The target was the PTS lactose/cellobiose transporter subunit IIA from Bombilactobacillus mellis.

Target sequence: MDNKLITETAMKIIVHAGNARSLFHEIVKNNKQMDQELIINKIKEAEDELLKAHNIQTKLLQTEANGDKIVMTLLLSHAQDTLTEATMEEYVTKLFFNNREKIQ

Starting nanobody (VHH), numbered sequentially along the chain: QVKLQESGGGLVQPGESLTLSCAVSVRVIIDFKLGWYRQAPGKQREMVASINDGGSPNYLDSVKGRFTVSRDNTKNTVKLQMNSLKPEDTAIYYCNAVQKFVFEKENYWGQGTQVTVSS

A model of the two together, with the target as the first chain:
Amino acid sequence: MDNKLITETAMKIIVHAGNARSLFHEIVKNNKQMDQELIINKIKEAEDELLKAHNIQTKLLQTEANGDKIVMTLLLSHAQDTLTEATMEEYVTKLFFNNREKIQ
Amino acid sequence: QVKLQESGGGLVQPGESLTLSCAVSVRVIIDFKLGWYRQAPGKQREMVASINDGGSPNYLDSVKGRFTVSRDNTKNTVKLQMNSLKPEDTAIYYCNAVQKFVFEKENYWGQGTQVTVSS
């Protein structure tokens, strides 16, 4: 896999994972101004973005497992960090809404 | 923590109906598959009905046509309408909730409610 394709792939992961993280953050930060339907719809949008980033990462892993060399770059490392952060944000966001709210 | 509380169990005659209800103690139900399992004495716990977050139900063959599962995401409840009850339906019925994440899932269980259909 050449360096240009690695950079393009890393940027796609960053964009999708970043979009997911931003949506999850917005939901937790602003949930009191959102009704239930809006919360659910924005979570599904964030999960769609997270899935897109994850699918790209999975293809990279499959490419390497099939014997193609992938050179690790700082940008690709950052892409993987961003995906991990977005994955954790999904977990935190869902746990936040799993807690029963007694205060409106 | 996600807590599940069943209600609506009891003693009934064959052919009668019961409605089981389960309250899911969350602020917003997100990505939950909800369902009902049952366990008769000396038998393994078995799935009776489930309903995914999109509202699509699935049933154990022996209850299909007699039982209906439904959910209300506004009230955070899942219900099991049990019609044409038979002695074979006698069991402890458990509410179940499964929440999916990208890499894992979490299972939550209620304490169960007894349904007894007299023979």

Every structure and binding effect described here is a computational prediction, not a measurement.

In the R27->D variant, the binder's predicted hold on the target was much weaker, and no reliable pose emerged. The starting design's R27, in CDR1, had hydrogen-bonded to target N31, lain against F97 and formed a salt bridge with E101. Aspartate probably lacked the reach for these contacts and brought a negative charge toward the target's glutamate. The starting design remained the baseline.

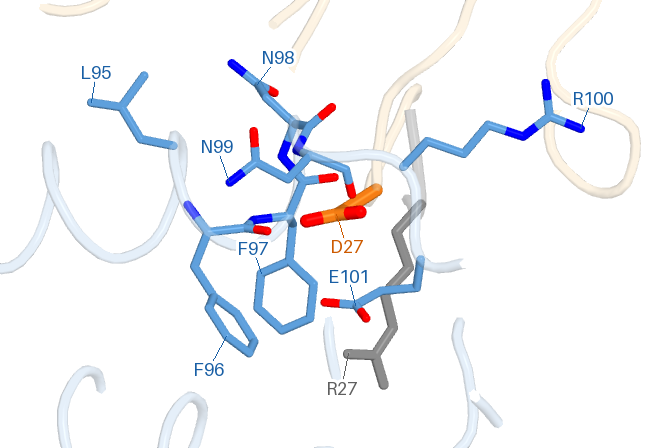
R27->D laid onto the baseline pose, with the old side chain in gray, the new one in orange and target residues, including F97, R100 and E101, in blue. Dashes in these pictures mark polar contacts in a single prediction; the text follows the consensus of the predictions, so the two can differ.

The Y108->S candidate was predicted to bind far less avidly than the baseline and could not be placed with confidence. Y108, in the binder's CDR3, had only grazed target N98, which hardly explained so large a loss. Its ring may have supported the binder's own loops.

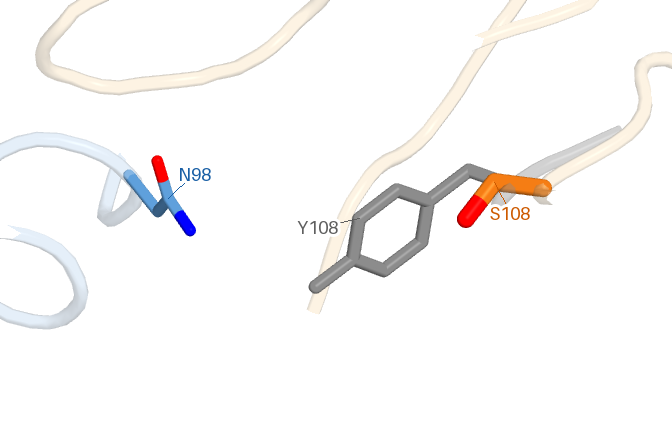
Y108->S overlaid on the baseline pose, beside target N98.

After F101->W, the binder was expected to hold the target much more loosely, and its position became uncertain. In CDR3, F101 had rested against E90, Y91 and K94 on a target helix. Tryptophan is also aromatic, but its larger ring system may not have fitted among those side chains.

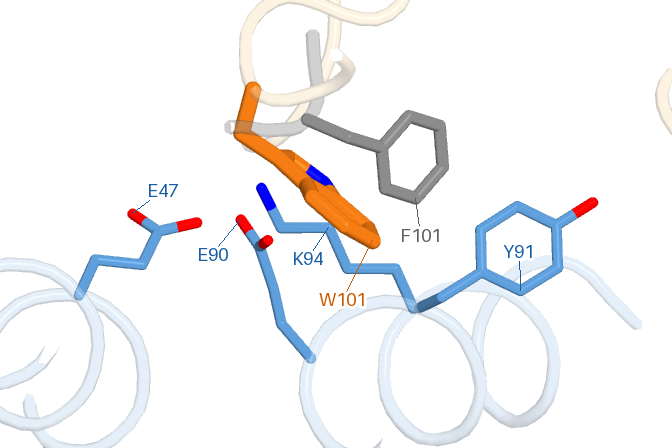
F101->W superimposed on the baseline pose, with target E47, E90, Y91 and K94.

With V26->S/V28->P/D53->S/Y108->G, the computed hold was much weaker and no dependable pose was found. In the binder's CDR1, V26 had lain against target N98, and V28 against Q36, I39, I40 and F97. D53 in CDR2 had paired with target K44, while Y108 had brushed N98. The swaps removed nonpolar surface and a charge, and proline may have constrained the loop, but their effects could not be separated.

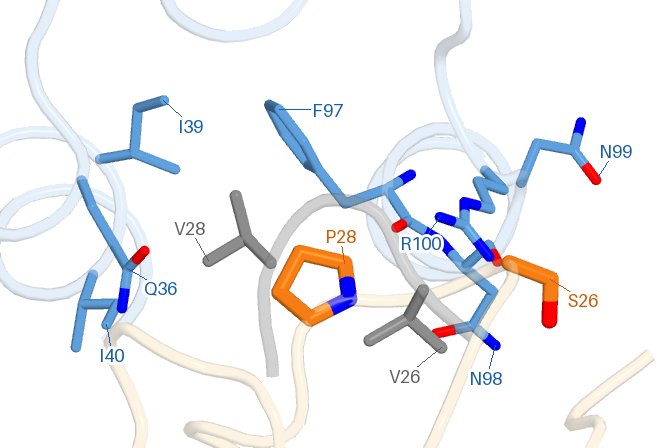
V28->P and V26->S laid onto the baseline pose, near target Q36, I39, I40, F97 and N98.

The P57->T/E104->G candidate was predicted to bind far more avidly than the baseline. Position 57 in CDR2 made no lasting target contact as either residue, and the glycine in CDR3 gave up a faint contact between E104 and target Y91. The gains appeared in CDR1, where R27 added a backbone hydrogen bond with target R100 and I30 reached target E37. The swaps may have let the loops settle better, or removed an acid from the vicinity of target E90, though neither was tested alone. This candidate became the baseline.

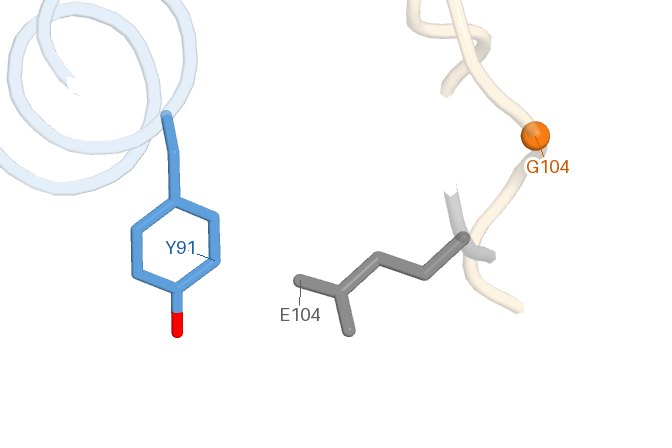
The E104->G swap, shown with target Y91.

After I30->E/D31->E, the binder was predicted to hold on much more loosely, with no convincing pose. I30 in CDR1 had nestled against target Q36, E37 and I40, while its neighbor D31 had touched target I40 and formed a salt bridge with K94. Glutamate at 30 would put a charge on a partly nonpolar surface near the target's acidic E37. Glutamate at 31 kept the charge but may have overshot the lysine.

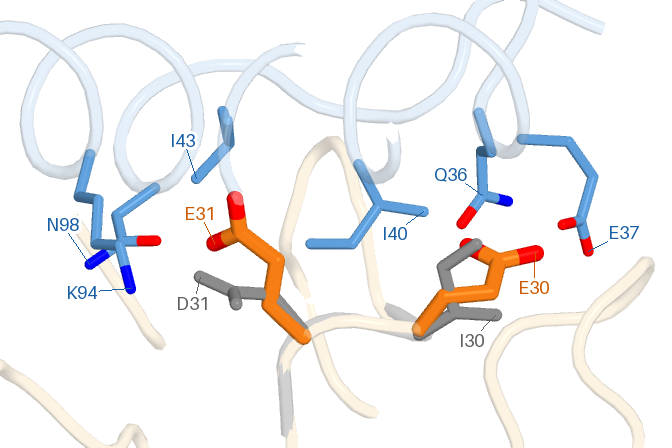
I30->E/D31->E overlaid on the baseline pose, among target Q36, E37, I40, I43 and K94.

In the Q99->Y variant, the modelled hold was far weaker and the binder had no well-defined placement. Its Q99, in CDR3, had lain along target K94 and hydrogen-bonded to N98. A rigid aromatic ring probably could not reproduce the fit and bonding geometry of that slim, flexible amide.

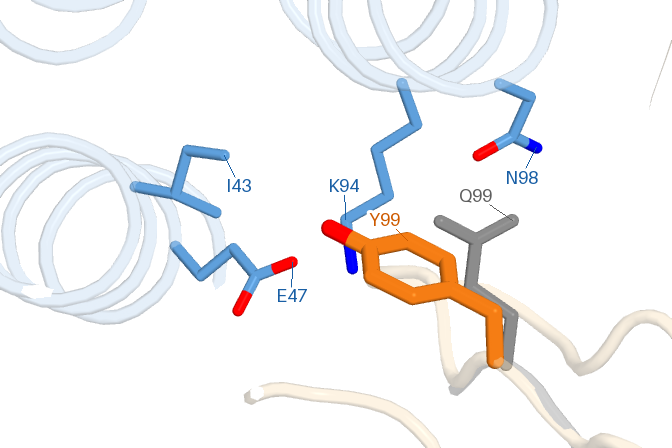
Q99->Y on the baseline pose, with target I43, E47, K94 and N98.

The V28->A candidate was expected to bind much less avidly, and its pose was unreliable. The binder's V28 had covered a hydrophobic patch formed by target I39, I40 and F97. Alanine is nonpolar too but smaller, so the result suggested that this patch needed enough bulk to fill it.

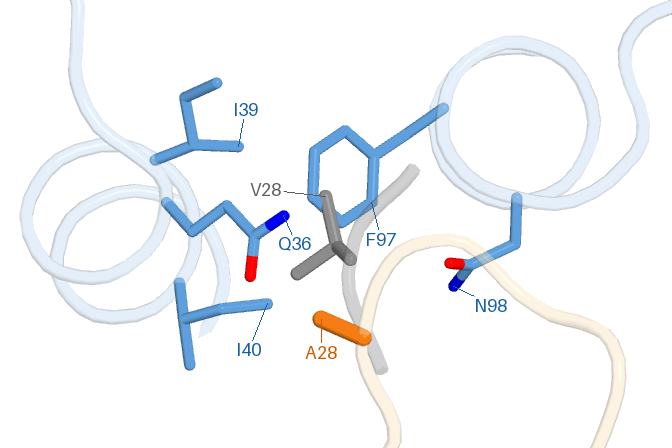
V28->A facing target Q36, I39, I40, F97 and N98.

After V28->I/G54->K, the binder was predicted to hold on more loosely than the baseline did. I28 kept the contacts with target I39, I40 and F97 and added Q36. In CDR2, G54 had made no consistent contact, whereas the new lysine sat near the like-charged target K44. The binder also lost hydrogen bonds from R27 to the target backbone at N31 and R100, and from I29 to target Q36. Charge repulsion was a plausible cause, although the swaps were not separated. Neither was kept.

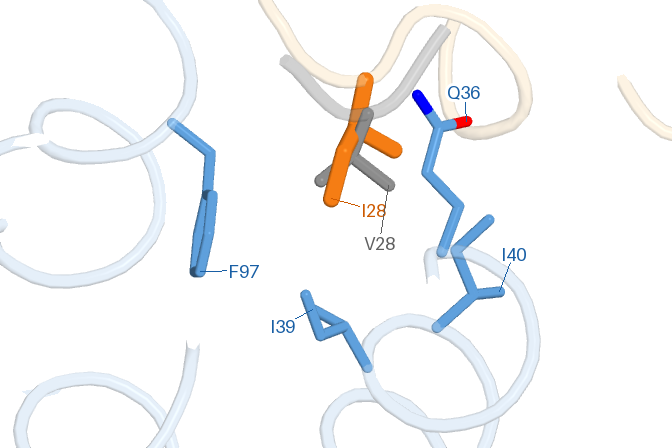
V28->I, shown with target Q36, I39, I40 and F97.

In the F32->V variant, the predicted hold was much weaker. F32 in CDR1 had only skimmed target N98, and valine made no stable contact. Elsewhere, binder V28 gained a backbone hydrogen bond with target F97, and I30 met target I43 and F97. Hydrogen bonds were lost from binder Q1 to target N99 and from R27 to the target backbone at N31 and R100. This mixed exchange did not explain the size of the drop, and the ring may have mattered mainly in shaping CDR1.

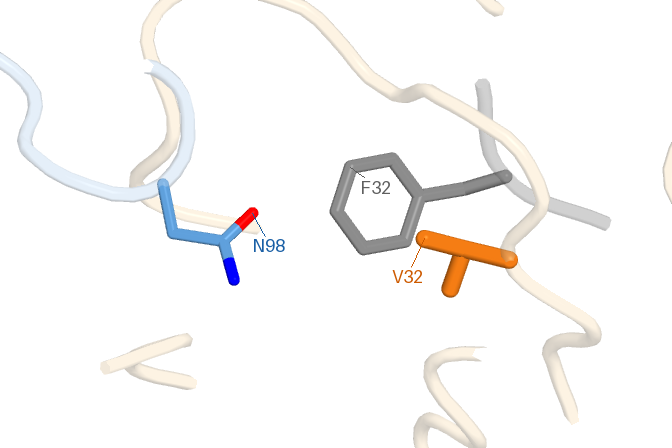
The F32->V swap beside target N98.

The I30->H/F101->E candidate was predicted to bind far less avidly and yielded no trustworthy pose. The binder's I30 had sat against target Q36, E37 and I40, and its F101 against target E90, Y91 and K94. Both swaps made a hydrophobic contact residue polar, and the new glutamate may also have been repelled by target E90. Either could have caused the loss.

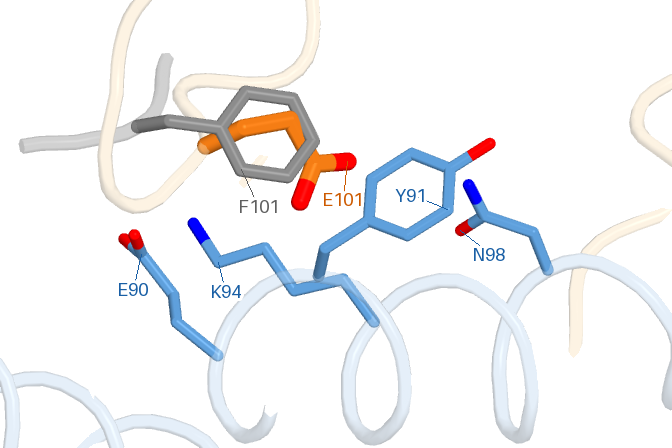
F101->E laid onto the baseline pose, with target E90, Y91, K94 and N98.

After R27->M/I29->Y/K100->N/F103->S, the binder was expected to hold the target much more loosely. In CDR1, M27 still lay against target F97 and bonded to its backbone, but it traded arginine's contacts with target N31 and R100 for ones with N99 and K102. Y29 lost the backbone hydrogen bond to target Q36 and only grazed I40, while binder I30 moved from target Q36 and E37 toward I43 and F97. In CDR3, N100 kept its backbone bond to target K94. S103 gave up phenylalanine's contact with target H54 and merely brushed T87 and E90. Losing arginine's polar tip and the cover over H54 may both have contributed.

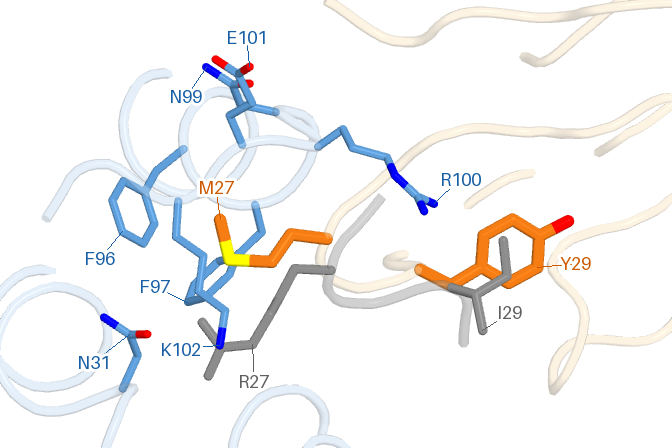
R27->M and I29->Y near target N31, F97, N99, R100 and K102.

In the V28->I/K33->T/F103->M/N107->E variant, the predicted hold was stronger. The binder's I28 covered target Q36, I39, I40 and F97 and made a backbone hydrogen bond with F97. M103 took over phenylalanine's contact with target H54, while positions 33 in CDR1 and 107 in CDR3 had no persistent target contact before or after. Binder I30 gained target I43 and F97, and D31 came near the like-charged target E47. Binder Q1 lost its bond to target N99, and R27 its bonds to the target backbone at N31 and R100.

Fuller coverage of the hydrophobic patch may have helped, but no single swap could be credited. V28->I had fared worse alongside G54->K, and F32->V had caused a similar rearrangement with the opposite outcome. All four swaps were carried into the new baseline.

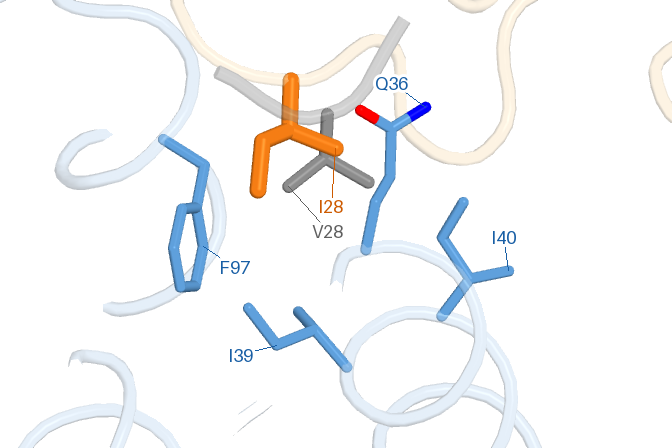
V28->I against target Q36, I39, I40 and F97.

The Q99->W/K100->F candidate was predicted to bind far less avidly than the baseline. In CDR3, W99 lay against target K94, L95 and N98 but lacked glutamine's hydrogen bond to N98. F100 preserved the backbone bond to target K94. Binder V2 lost contact with target N98, and both I28's backbone bond and I30's contact with target F97 disappeared. Together with Q99->Y, this suggested that a ring at 99 was a poor substitute for the amide, though the swap at 100 may have shared the blame.

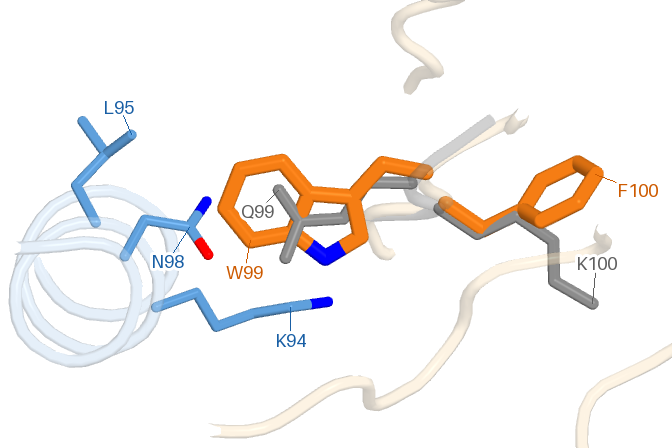
Q99->W/K100->F beside target K94, L95 and N98.

After I29->L, the binder was predicted to hold on more tightly than the baseline did. Either side chain at this CDR1 position made only glancing contact with target I40. Nearby, binder I30 came to rest against target K94, while D31 stopped lying against that lysine but kept its salt bridge. The benefit was probably indirect, with leucine letting the loop sit a little differently. This candidate became the baseline.

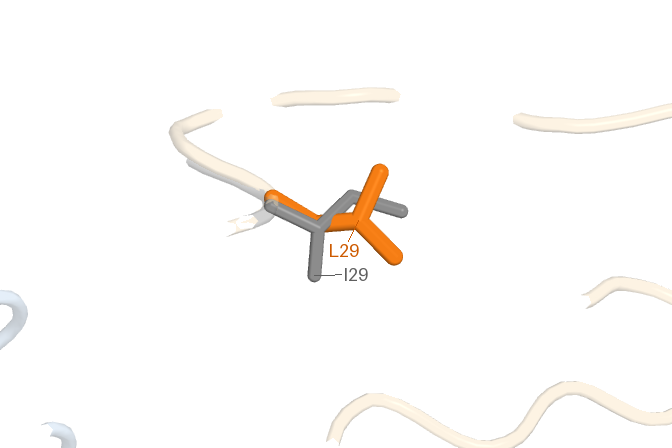
The I29->L swap, with no target residue close enough to be drawn.

In the I28->D/D53->T variant, the computed hold was much weaker and no credible pose remained. The binder's I28 had covered target Q36, I39, I40 and F97, and its D53 had formed a salt bridge with target K44. Burying aspartate against a hydrophobic patch would be costly, and neutral threonine could not replace the ion pair. Both effects may have counted.

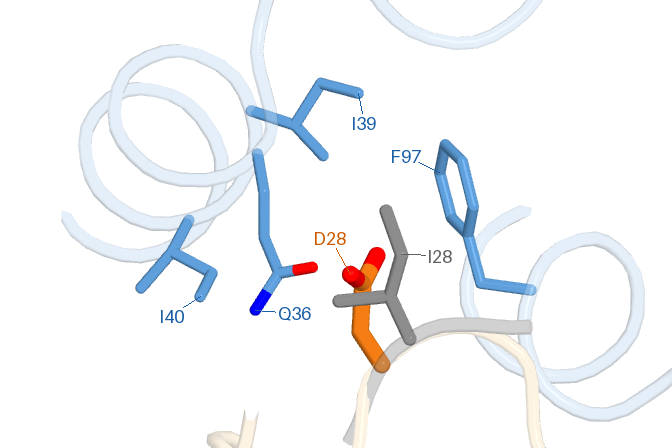
I28->D overlaid on the baseline pose, facing target Q36, I39, I40 and F97.

The D31->T/F32->H candidate was expected to bind far less avidly, and its placement was uncertain. The binder's D31 had formed salt bridges with target K44 and K94, despite lying near E47, and F32 had lightly touched target N98. Any relief from the like charge was apparently outweighed by losing those bridges, altering the ring at 32, or both.

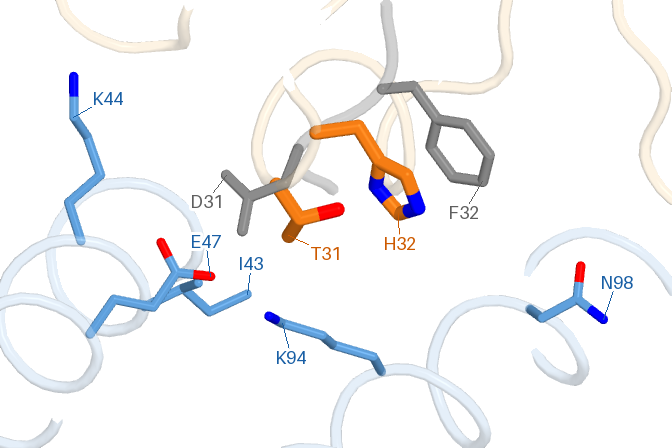
D31->T/F32->H among target I43, K44, E47, K94 and N98.

After V26->L, the binder was predicted to hold on much more loosely. Leucine still lay against target N98, and binder Q1 gained a backbone hydrogen bond with that residue. However, binder R27 and I28 both lost their backbone bonds with target F97, and R27 no longer rested against it. The differently shaped side chain seemed to have displaced this stretch of CDR1, so the swap was not kept.

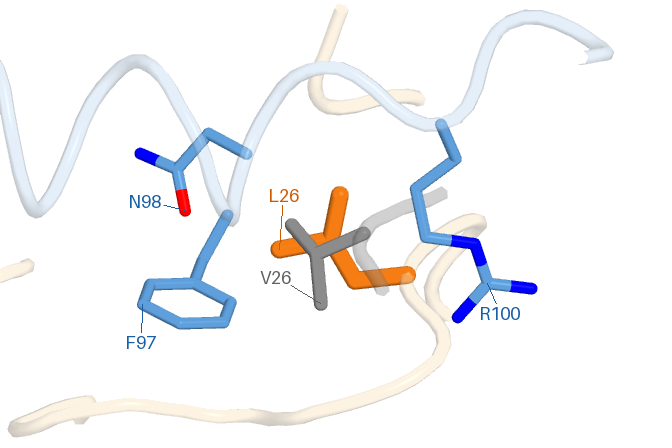
V26->L with target F97, N98 and R100.

The best design overall was the I29->L candidate, which carried V28->I/I29->L/K33->T/P57->T/F103->M/E104->G/N107->E relative to the start. It was predicted to bind far more strongly than the starting nanobody, through a confidently modelled interface.

Final sequence: QVKLQESGGGLVQPGESLTLSCAVSVRILIDFTLGWYRQAPGKQREMVASINDGGSTNYLDSVKGRFTVSRDNTKNTVKLQMNSLKPEDTAIYYCNAVQKFVMGKEEYWGQGTQVTVSS

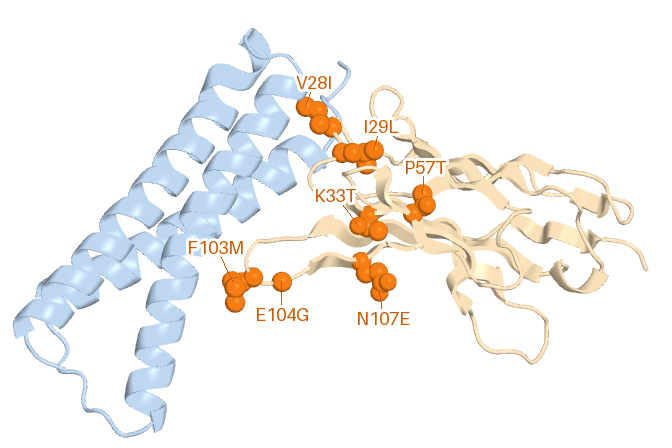
The whole final complex, with the target in pale blue, the binder in pale orange and side chains that differ from the start as orange spheres.

The predictions favored a binder that covered the target's hydrophobic I39, I40, I43 and F97 with branched nonpolar side chains at CDR1 positions 28 and 30, and met the backbone of target F97 with hydrogen bonds from positions 27 and 28. Valine at binder position 26 appeared to preserve that fit, and arginine at 27 reached target N31. The target's K44 and K94 were matched by binder aspartates, with D31 bridging both and D53 pairing with K44.

In CDR3, the favored residues were glutamine at 99 to hydrogen-bond to target N98, phenylalanine at 101 against target E90, Y91 and K94, valine at 102 against target L50 and its neighbors, and a sizeable nonpolar residue at 103 over target H54.

The predictions argued against shrinking binder position 28, enlarging 26 or 101, putting a ring at 99, or replacing F32 or Y108 with small residues despite their faint contacts. With less certainty, since these swaps came in combinations, they also disfavored polar or charged residues at 28, 30 and 101, and a positive charge near target K44. Every improved candidate kept the character of the main contact residues and included swaps at positions with little or no target contact.